Q: The target is a DUF4136 domain-containing protein: MRSSLEKEGGREGLSAAGSTGSGFRATRRFFVQWTGLLLSVAFAGCNYSFVAGSFPPPHVQSVAIEPFENETTRFELTGELYDQLLRRLPSALGVRTAGADVADAIVRGSITRYDVVAPNYRAGQPGQAAAVLQRQVNISVRVEIVDLVENVILWESTNVTARGEYAEGSPEDGGRLRAIELLVQEIVDGAQSNW

The starting binder is: NPKKLNFIETITQTLTLKPKSGNIYSAEVKIDGEDVKDLKVQVIIKDKKQGFFSPSSGTFYIPKDDKDFDFDKGKVDATLKVFKVEN

Predicted starting complex, target first:
Amino acid sequence: MRSSLEKEGGREGLSAAGSTGSGFRATRRFFVQWTGLLLSVAFAGCNYSFVAGSFPPPHVQSVAIEPFENETTRFELTGELYDQLLRRLPSALGVRTAGADVADAIVRGSITRYDVVAPNYRAGQPGQAAAVLQRQVNISVRVEIVDLVENVILWESTNVTARGEYAEGSPEDGGRLRAIELLVQEIVDGAQSNW
Amino acid sequence: NPKKLNFIETITQTLTLKPKSGNIYSAEVKIDGEDVKDLKVQVIIKDKKQGFFSPSSGTFYIPKDDKDFDFDKGKVDATLKVFKVEN
């Protein structure tokens, strides 16, 4: 008799000599029904959890981009970041751009850091100065996404940082533009991974 | 993990708009109080929502929209909806 399995096999035991009391048989049948119910709940919960992890919430179909405050000495950053946010952030989140008067959410923040560093150099030969090989532009922002329908802060970060490399002797603009592009991607990734 | 914004009050202020780079203007907005770090303010000019800001910064940035305002005059009346962030 295969009564210890969850399948209803084995209709052997014609006598009560199968030694399973009526309480054991009733417990087994309730256990099978109970197990089937628990498995159904587990599958439903798993699927529901995946759907609930989406960002932004379904009622957010449009976003306004606010120009970021600029706490740095690099005045061009405000316009350059604003242009990249407008071009990339709504589409990366799967929403439309809209004016603040009709948008479902608003993106705002502040540019907190701009640094240029030279992490790669070659040591000078005797009688020669050291050579800088590459430079990095580092940009940090504070950012938040505010839900204008539900009046909540959907997501915020006090520090999002990105780096853009450029070769020594090349314009810094290339490194800056690269850093801004990566910064926008880091905002998208941050918002989606924390939801 | 969203944080709720609880409406507190509406106030009116005349803002002086200053040009920044491109089509961006700035305005200084003052909200008095000792707990301003927990406040968010929605700025409304001529019945159009313009955005949110944190009063601790004191500065608000507006993209220019030629259809709605004459920003070159430099002064506009704003309605400020003040909210408190629920922690």

A: All the structures and outcomes here come from computation, not from measurement.

Q: The first round makes K4→M and L5→H in the binder. Is predicted binding up, down or flat?

A: Down. Both residues sit in the binder's first strand. K4 only grazes target N151 and V152, while L5 makes a backbone-to-backbone hydrogen bond with target N151 and rests against N151 and I153. The variant has no reliable bound position. Polar histidine may be a poor partner for I153, but the two substitutions cannot be separated here.

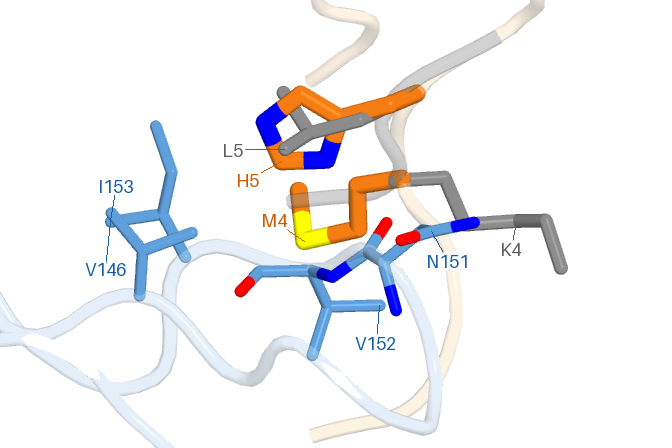
Binder L5→H and K4→M, laid onto the parent's pose, with old side chains gray, new ones orange, and target V146, N151, V152 and I153 blue. Each close-up shows one of several predicted models, with close polar atoms joined by dashes; a bond that most other predictions lack is treated as absent in the text.

Q: Does G51→Q weaken the predicted interaction?

A: No, it is essentially unaffected. In strand 4, G51 lightly brushes target E66, A100 and I106. Glutamine settles against target L148, and binder F53 gains contact with V146 and L148. However, binder K49 stops packing against target D101, and binder F52 loses its backbone hydrogen bonds to target E66 and R108. Gains and losses seem to cancel, and the parent sequence stays.

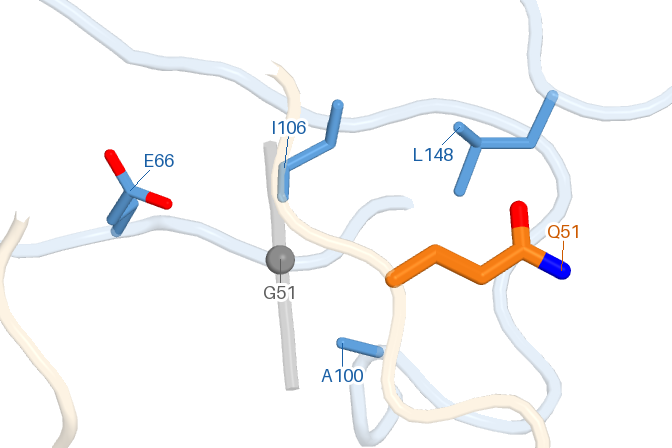
Binder G51→Q with target E66, A100, I106 and L148.

Q: What is the impact of K3→Y with I24→N?

A: Predicted binding strength decreases. K3, in strand 1, lies against target I153, hydrogen-bonds to its backbone and forms a salt bridge with target E156. I24, in strand 2, leans on target P67 and T78. The variant cannot be placed with confidence. Tyrosine removes a charge and asparagine replaces a nonpolar surface, so either could be responsible.

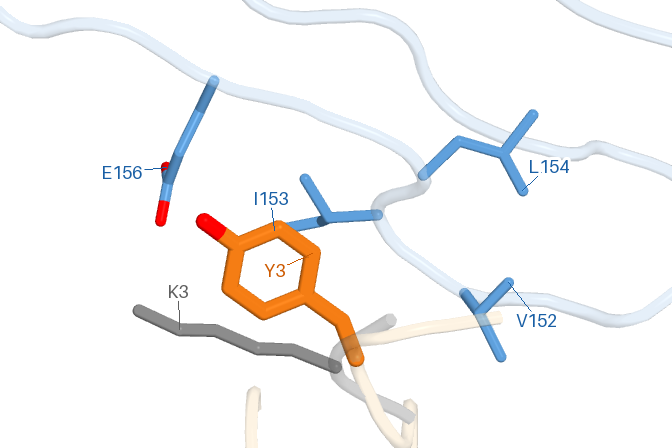
Binder K3→Y, laid onto the parent's pose, with target V152, I153, L154 and E156.

Q: Should K3→M with L5→F be considered a downgrade from the parent sequence?

A: Yes, a predicted downgrade, and no dependable complex emerges. Methionine cannot replace the salt bridge from K3 to target E156, and phenylalanine may be too bulky where L5 meets target N151 and I153. Neither is tried alone, but making both positions hydrophobic is apparently not enough.

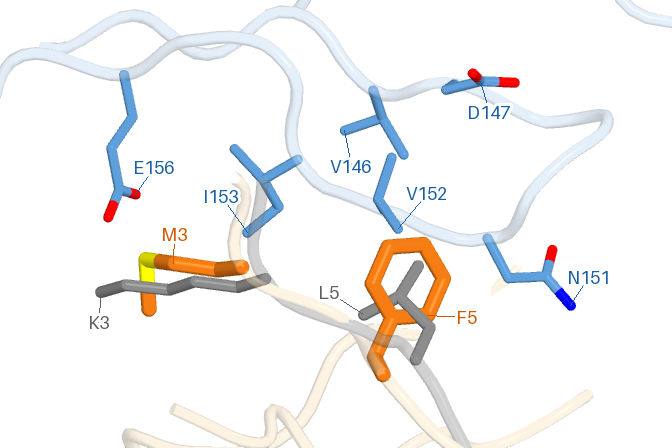
Binder L5→F and K3→M with target V146, N151, V152, I153 and E156.

Q: Is the binder improved by F52→D with P63→M?

A: It appears not; predicted binding worsens. F52, in strand 4, covers target V146 and L148, and P63, in strand 5, sits against target P67. The variant's placement is uncertain. A charged aspartate would plausibly suit that hydrophobic pair poorly, though losing the proline may matter too.

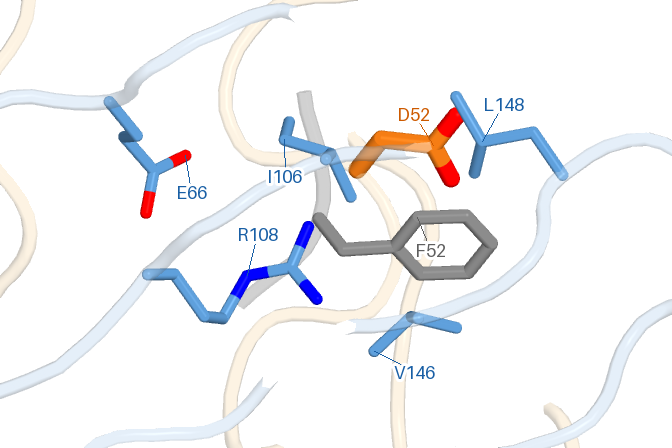
Binder F52→D with target E66, I106, R108, V146 and L148.

Q: Up, down or flat for F52→W alone?

A: Down, in the prediction. Tryptophan keeps an aromatic ring, yet the bound arrangement is no longer well defined. Its larger ring may not fit beside target V146 and L148 while the backbone stays within reach of target E66 and R108.

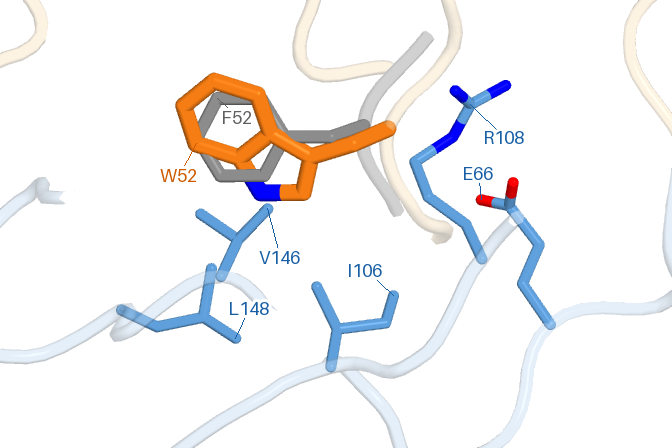
Binder F52→W with target E66, I106, R108, V146 and L148.

Q: Does L5→N with P63→V weaken the interaction?

A: Yes, the modelled interaction weakens, leaving no trustworthy structure to inspect. Asparagine is close to leucine in size but polar, so it may lose the nonpolar contact with target I153. Valine lacks the backbone-restraining ring that P63 presents to target P67. Either substitution could account for the drop.

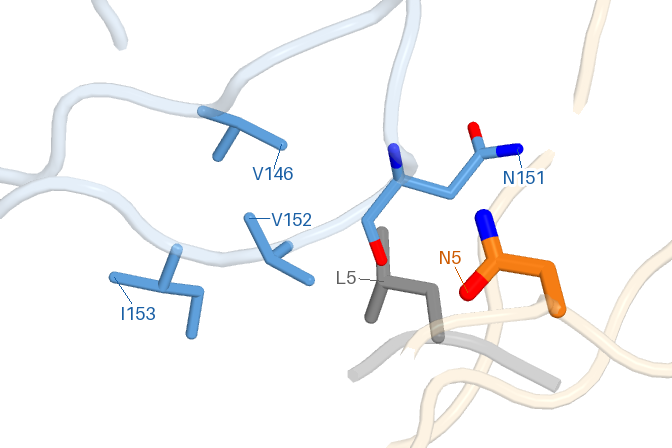
Binder L5→N with target V146, N151, V152 and I153.

Q: How does F52→M affect binding strength?

A: Predicted strength is about the same. Methionine keeps the backbone hydrogen bond to target R108, but loses the one to E66 and the packing against V146 and L148. Binder S57 also loses its hydrogen bond to target E69. The contacts do not explain why this costs so little; perhaps a flexible nonpolar chain is easier to accommodate than tryptophan. The parent sequence keeps F52.

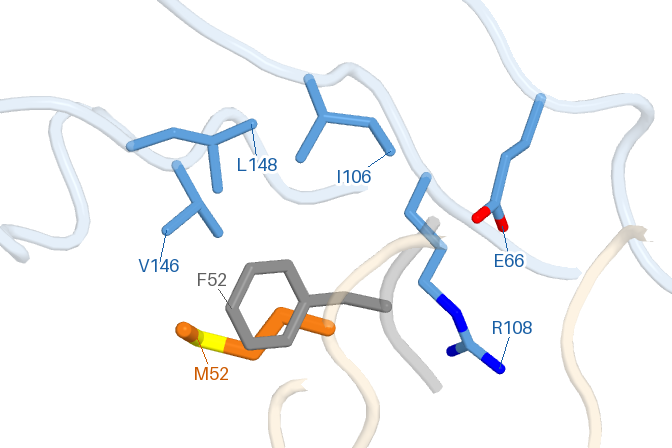
Binder F52→M with target E66, I106, R108, V146 and L148.

Q: Would Y61→R count as a downgrade?

A: No, it is predicted to be a lateral move. In strand 5, Y61 lies across target P67, F68 and E69. Arginine keeps P67 and trades the other two for target Y82. Its long side chain may supply enough surface to stand in for the ring, but it is not carried forward.

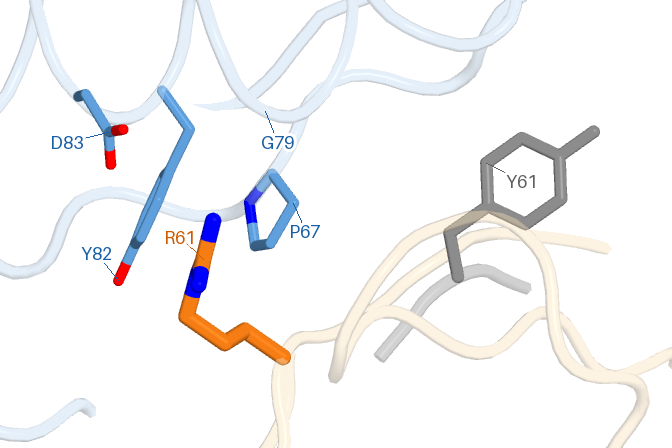
Binder Y61→R, with the old binder laid onto the new pose, beside target P67, G79, Y82 and D83.

Q: Does K4→G improve the binder?

A: Apparently not; computed binding worsens, and the variant finds no convincing position. K4 only skims target N151 and V152, so its contacts explain little. Glycine favors strands poorly and may loosen the segment where binder K3 and L5 pair with the target's backbone.

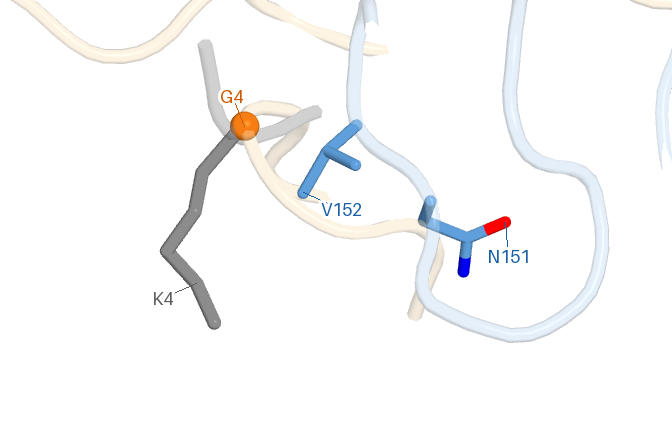
Binder K4→G, laid onto the parent's pose, with target N151 and V152.

Q: This round pairs Q50→A with P63→N. Up, down or flat?

A: Predicted binding goes down. Q50, in strand 4, has only marginal contact with target E66 and A100, whereas P63 rests on target P67. Putting polar asparagine against that ring is a plausible cost, but the variant's structure is too uncertain to show it, and the alanine may contribute.

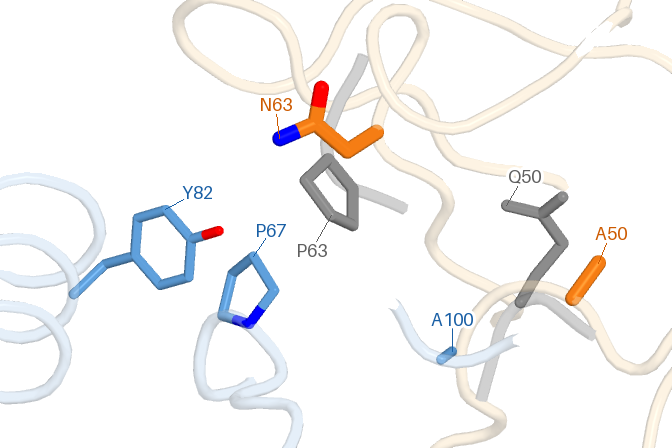
Binder Q50→A and P63→N with target P67, Y82 and A100.

Q: Is the interaction weakened by K48→D?

A: Yes, it is predicted to weaken. K48, in strand 4, lies against target D101. Aspartate shortens the side chain and puts a negative charge near another, so repulsion is a reasonable inference, although no secure complex is available to confirm it.

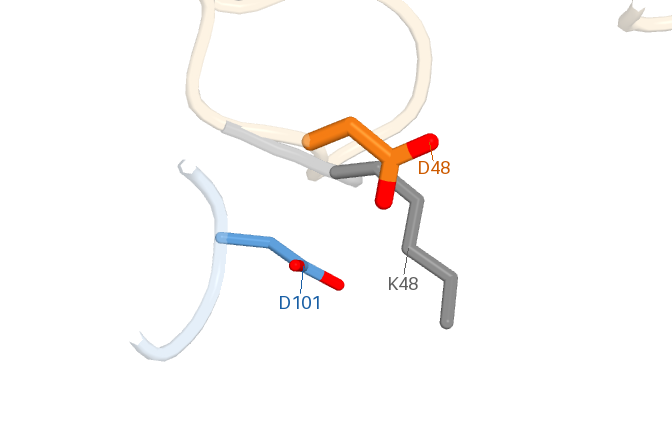
Binder K48→D with target D101.

Q: What does F60→R do to binding strength?

A: Expected strength decreases, and the binder's placement becomes doubtful. F60, in strand 5, hardly reaches target E66, so the contacts do not account for this. The ring may support the binder's own fold, which a charged side chain could disturb even with an acidic target residue nearby.

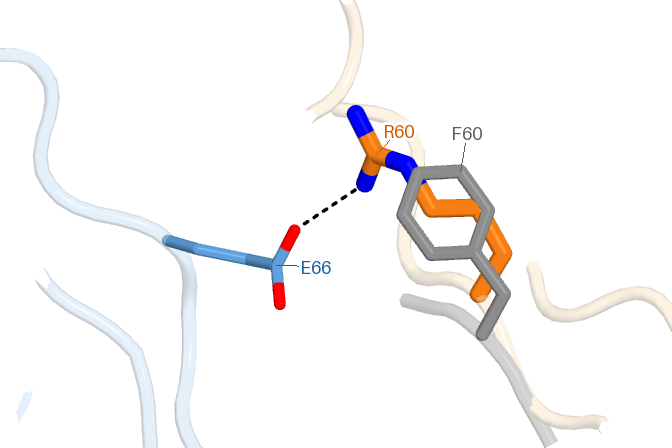
Binder F60→R with target E66.

Q: Should K40→R be considered a downgrade?

A: No, it is a large predicted upgrade, and it becomes the parent sequence. In strand 3, both lysine and arginine form a salt bridge with target E144 while sitting near the like charge of target R108. With the partners unchanged, the contacts do not explain the size of the gain. Arginine's broad, flat guanidinium group may meet the carboxylate with better geometry.

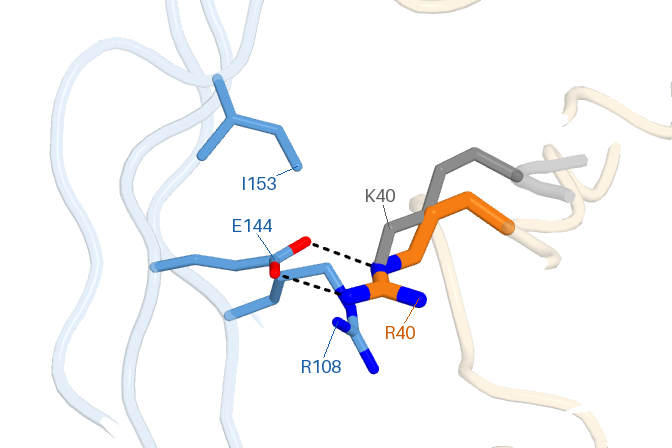
Binder K40→R with target R108, E144 and I153.

Q: Is this new parent sequence improved by P63→A?

A: It appears not; predicted binding becomes far worse. In this parent, P63 nestles against target P67 and Y82, and the alanine variant cannot be positioned reliably. Alanine offers less surface and more backbone freedom, which may be costly in this particular sequence.

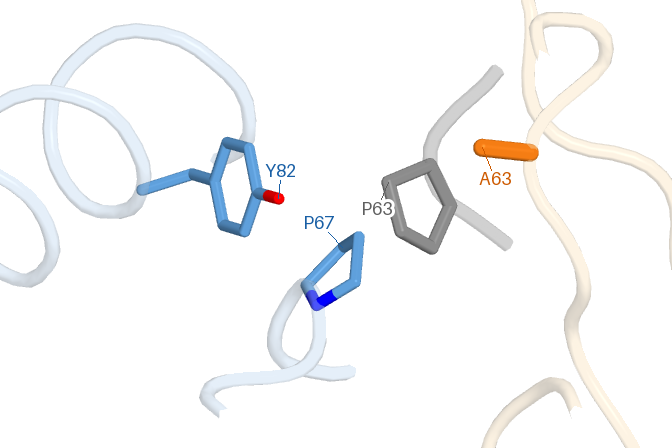
Binder P63→A with target P67 and Y82.

Q: Up, down or flat for K3→L with K49→E?

A: Far down, as modelled. L3 keeps the backbone hydrogen bond to target I153 and packs against it, but the salt bridge to target E156 is gone. In strand 4, E49 trades lysine's packing against target D101 for a backbone hydrogen bond. Binder L5 gains contact with target V152, while binder K48 loses D101 and binder F52 loses its bond to target E66. Both substitutions remove positive charge near acidic target residues, a likely cost that cannot be assigned to just one.

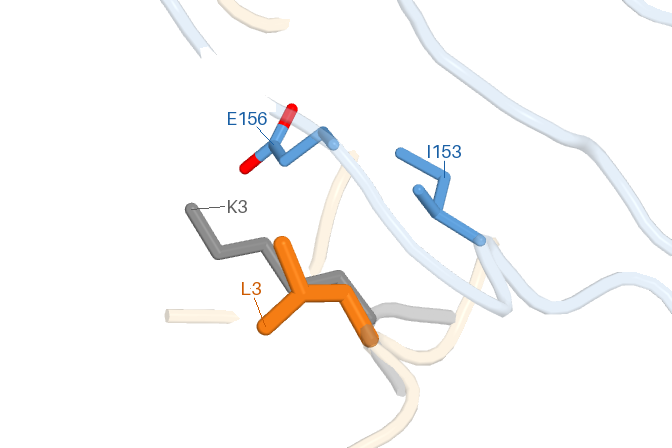
Binder K3→L with target I153 and E156.

Q: Does Q50→M with P63→A weaken the interaction?

A: No, the predicted interaction tightens, and both substitutions are kept. M50, like the glutamine before it, only brushes target A100. A63 retains proline's contacts with target P67 and Y82, and binder S54 loses its hydrogen bond to target R108. Since P63→A alone does far worse, methionine makes the difference when alanine is present, though the contacts do not show how. Q50→M is never tried alone, so its effect alongside proline is unknown.

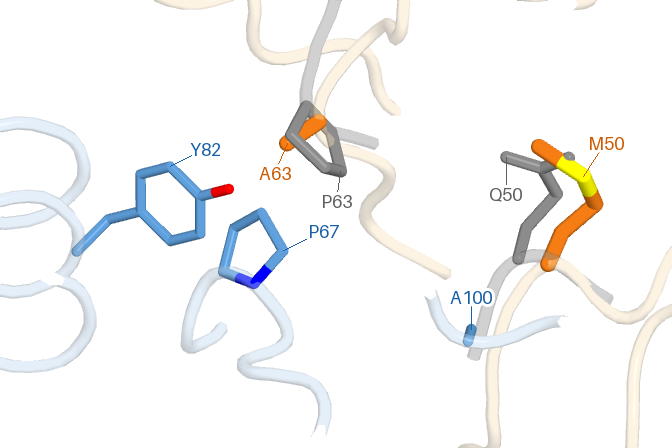
Binder P63→A and Q50→M with target P67, Y82 and A100.

Q: Which design comes out best overall?

A: The one carrying K40→R, Q50→M and P63→A, which has a confidently modelled interface and is predicted to bind far better than the start: NPKKLNFIETITQTLTLKPKSGNIYSAEVKIDGEDVKDLRVQVIIKDKKMGFFSPSSGTFYIAKDDKDFDFDKGKVDATLKVFKVEN

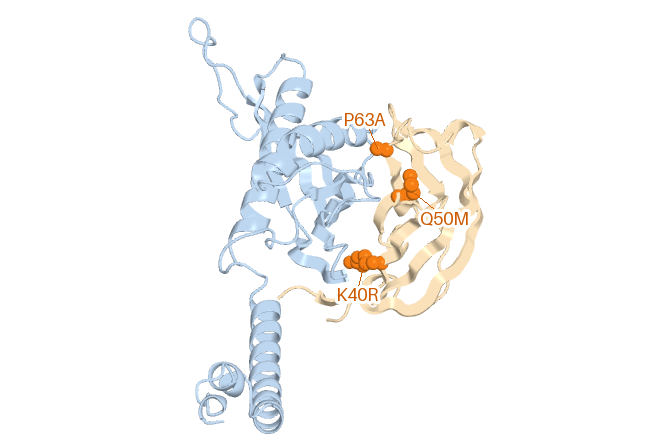
The whole final complex, with the target pale blue, the binder pale orange, and the side chains changed by K40→R, Q50→M and P63→A as orange spheres.

Q: What does this target want from a binder?

A: The predictions favor a first strand that pairs with the backbone of target N151 and I153, supported by nonpolar side chains: binder L5 and V85 against I153, and P2 against target V152 and W195. They also favor positive residues facing the target's acids, with binder K3 at E156, K48 and K49 at D101, and above all arginine at position 40 for E144.

Binder I24, Y61 and A63 cover the target patch around P67, T78 and Y82, with arginine tolerated at 61. Binder position 52 makes backbone hydrogen bonds near target L148 and accepts phenylalanine or methionine, but tryptophan fares worse.

The predictions also disfavor glycine at binder position 4, aspartate at 48 and arginine at 60. Replacing K3, L5, I24 or K49 looks risky, though that evidence comes only from paired substitutions. At position 63, they favor keeping proline unless alanine arrives together with M50.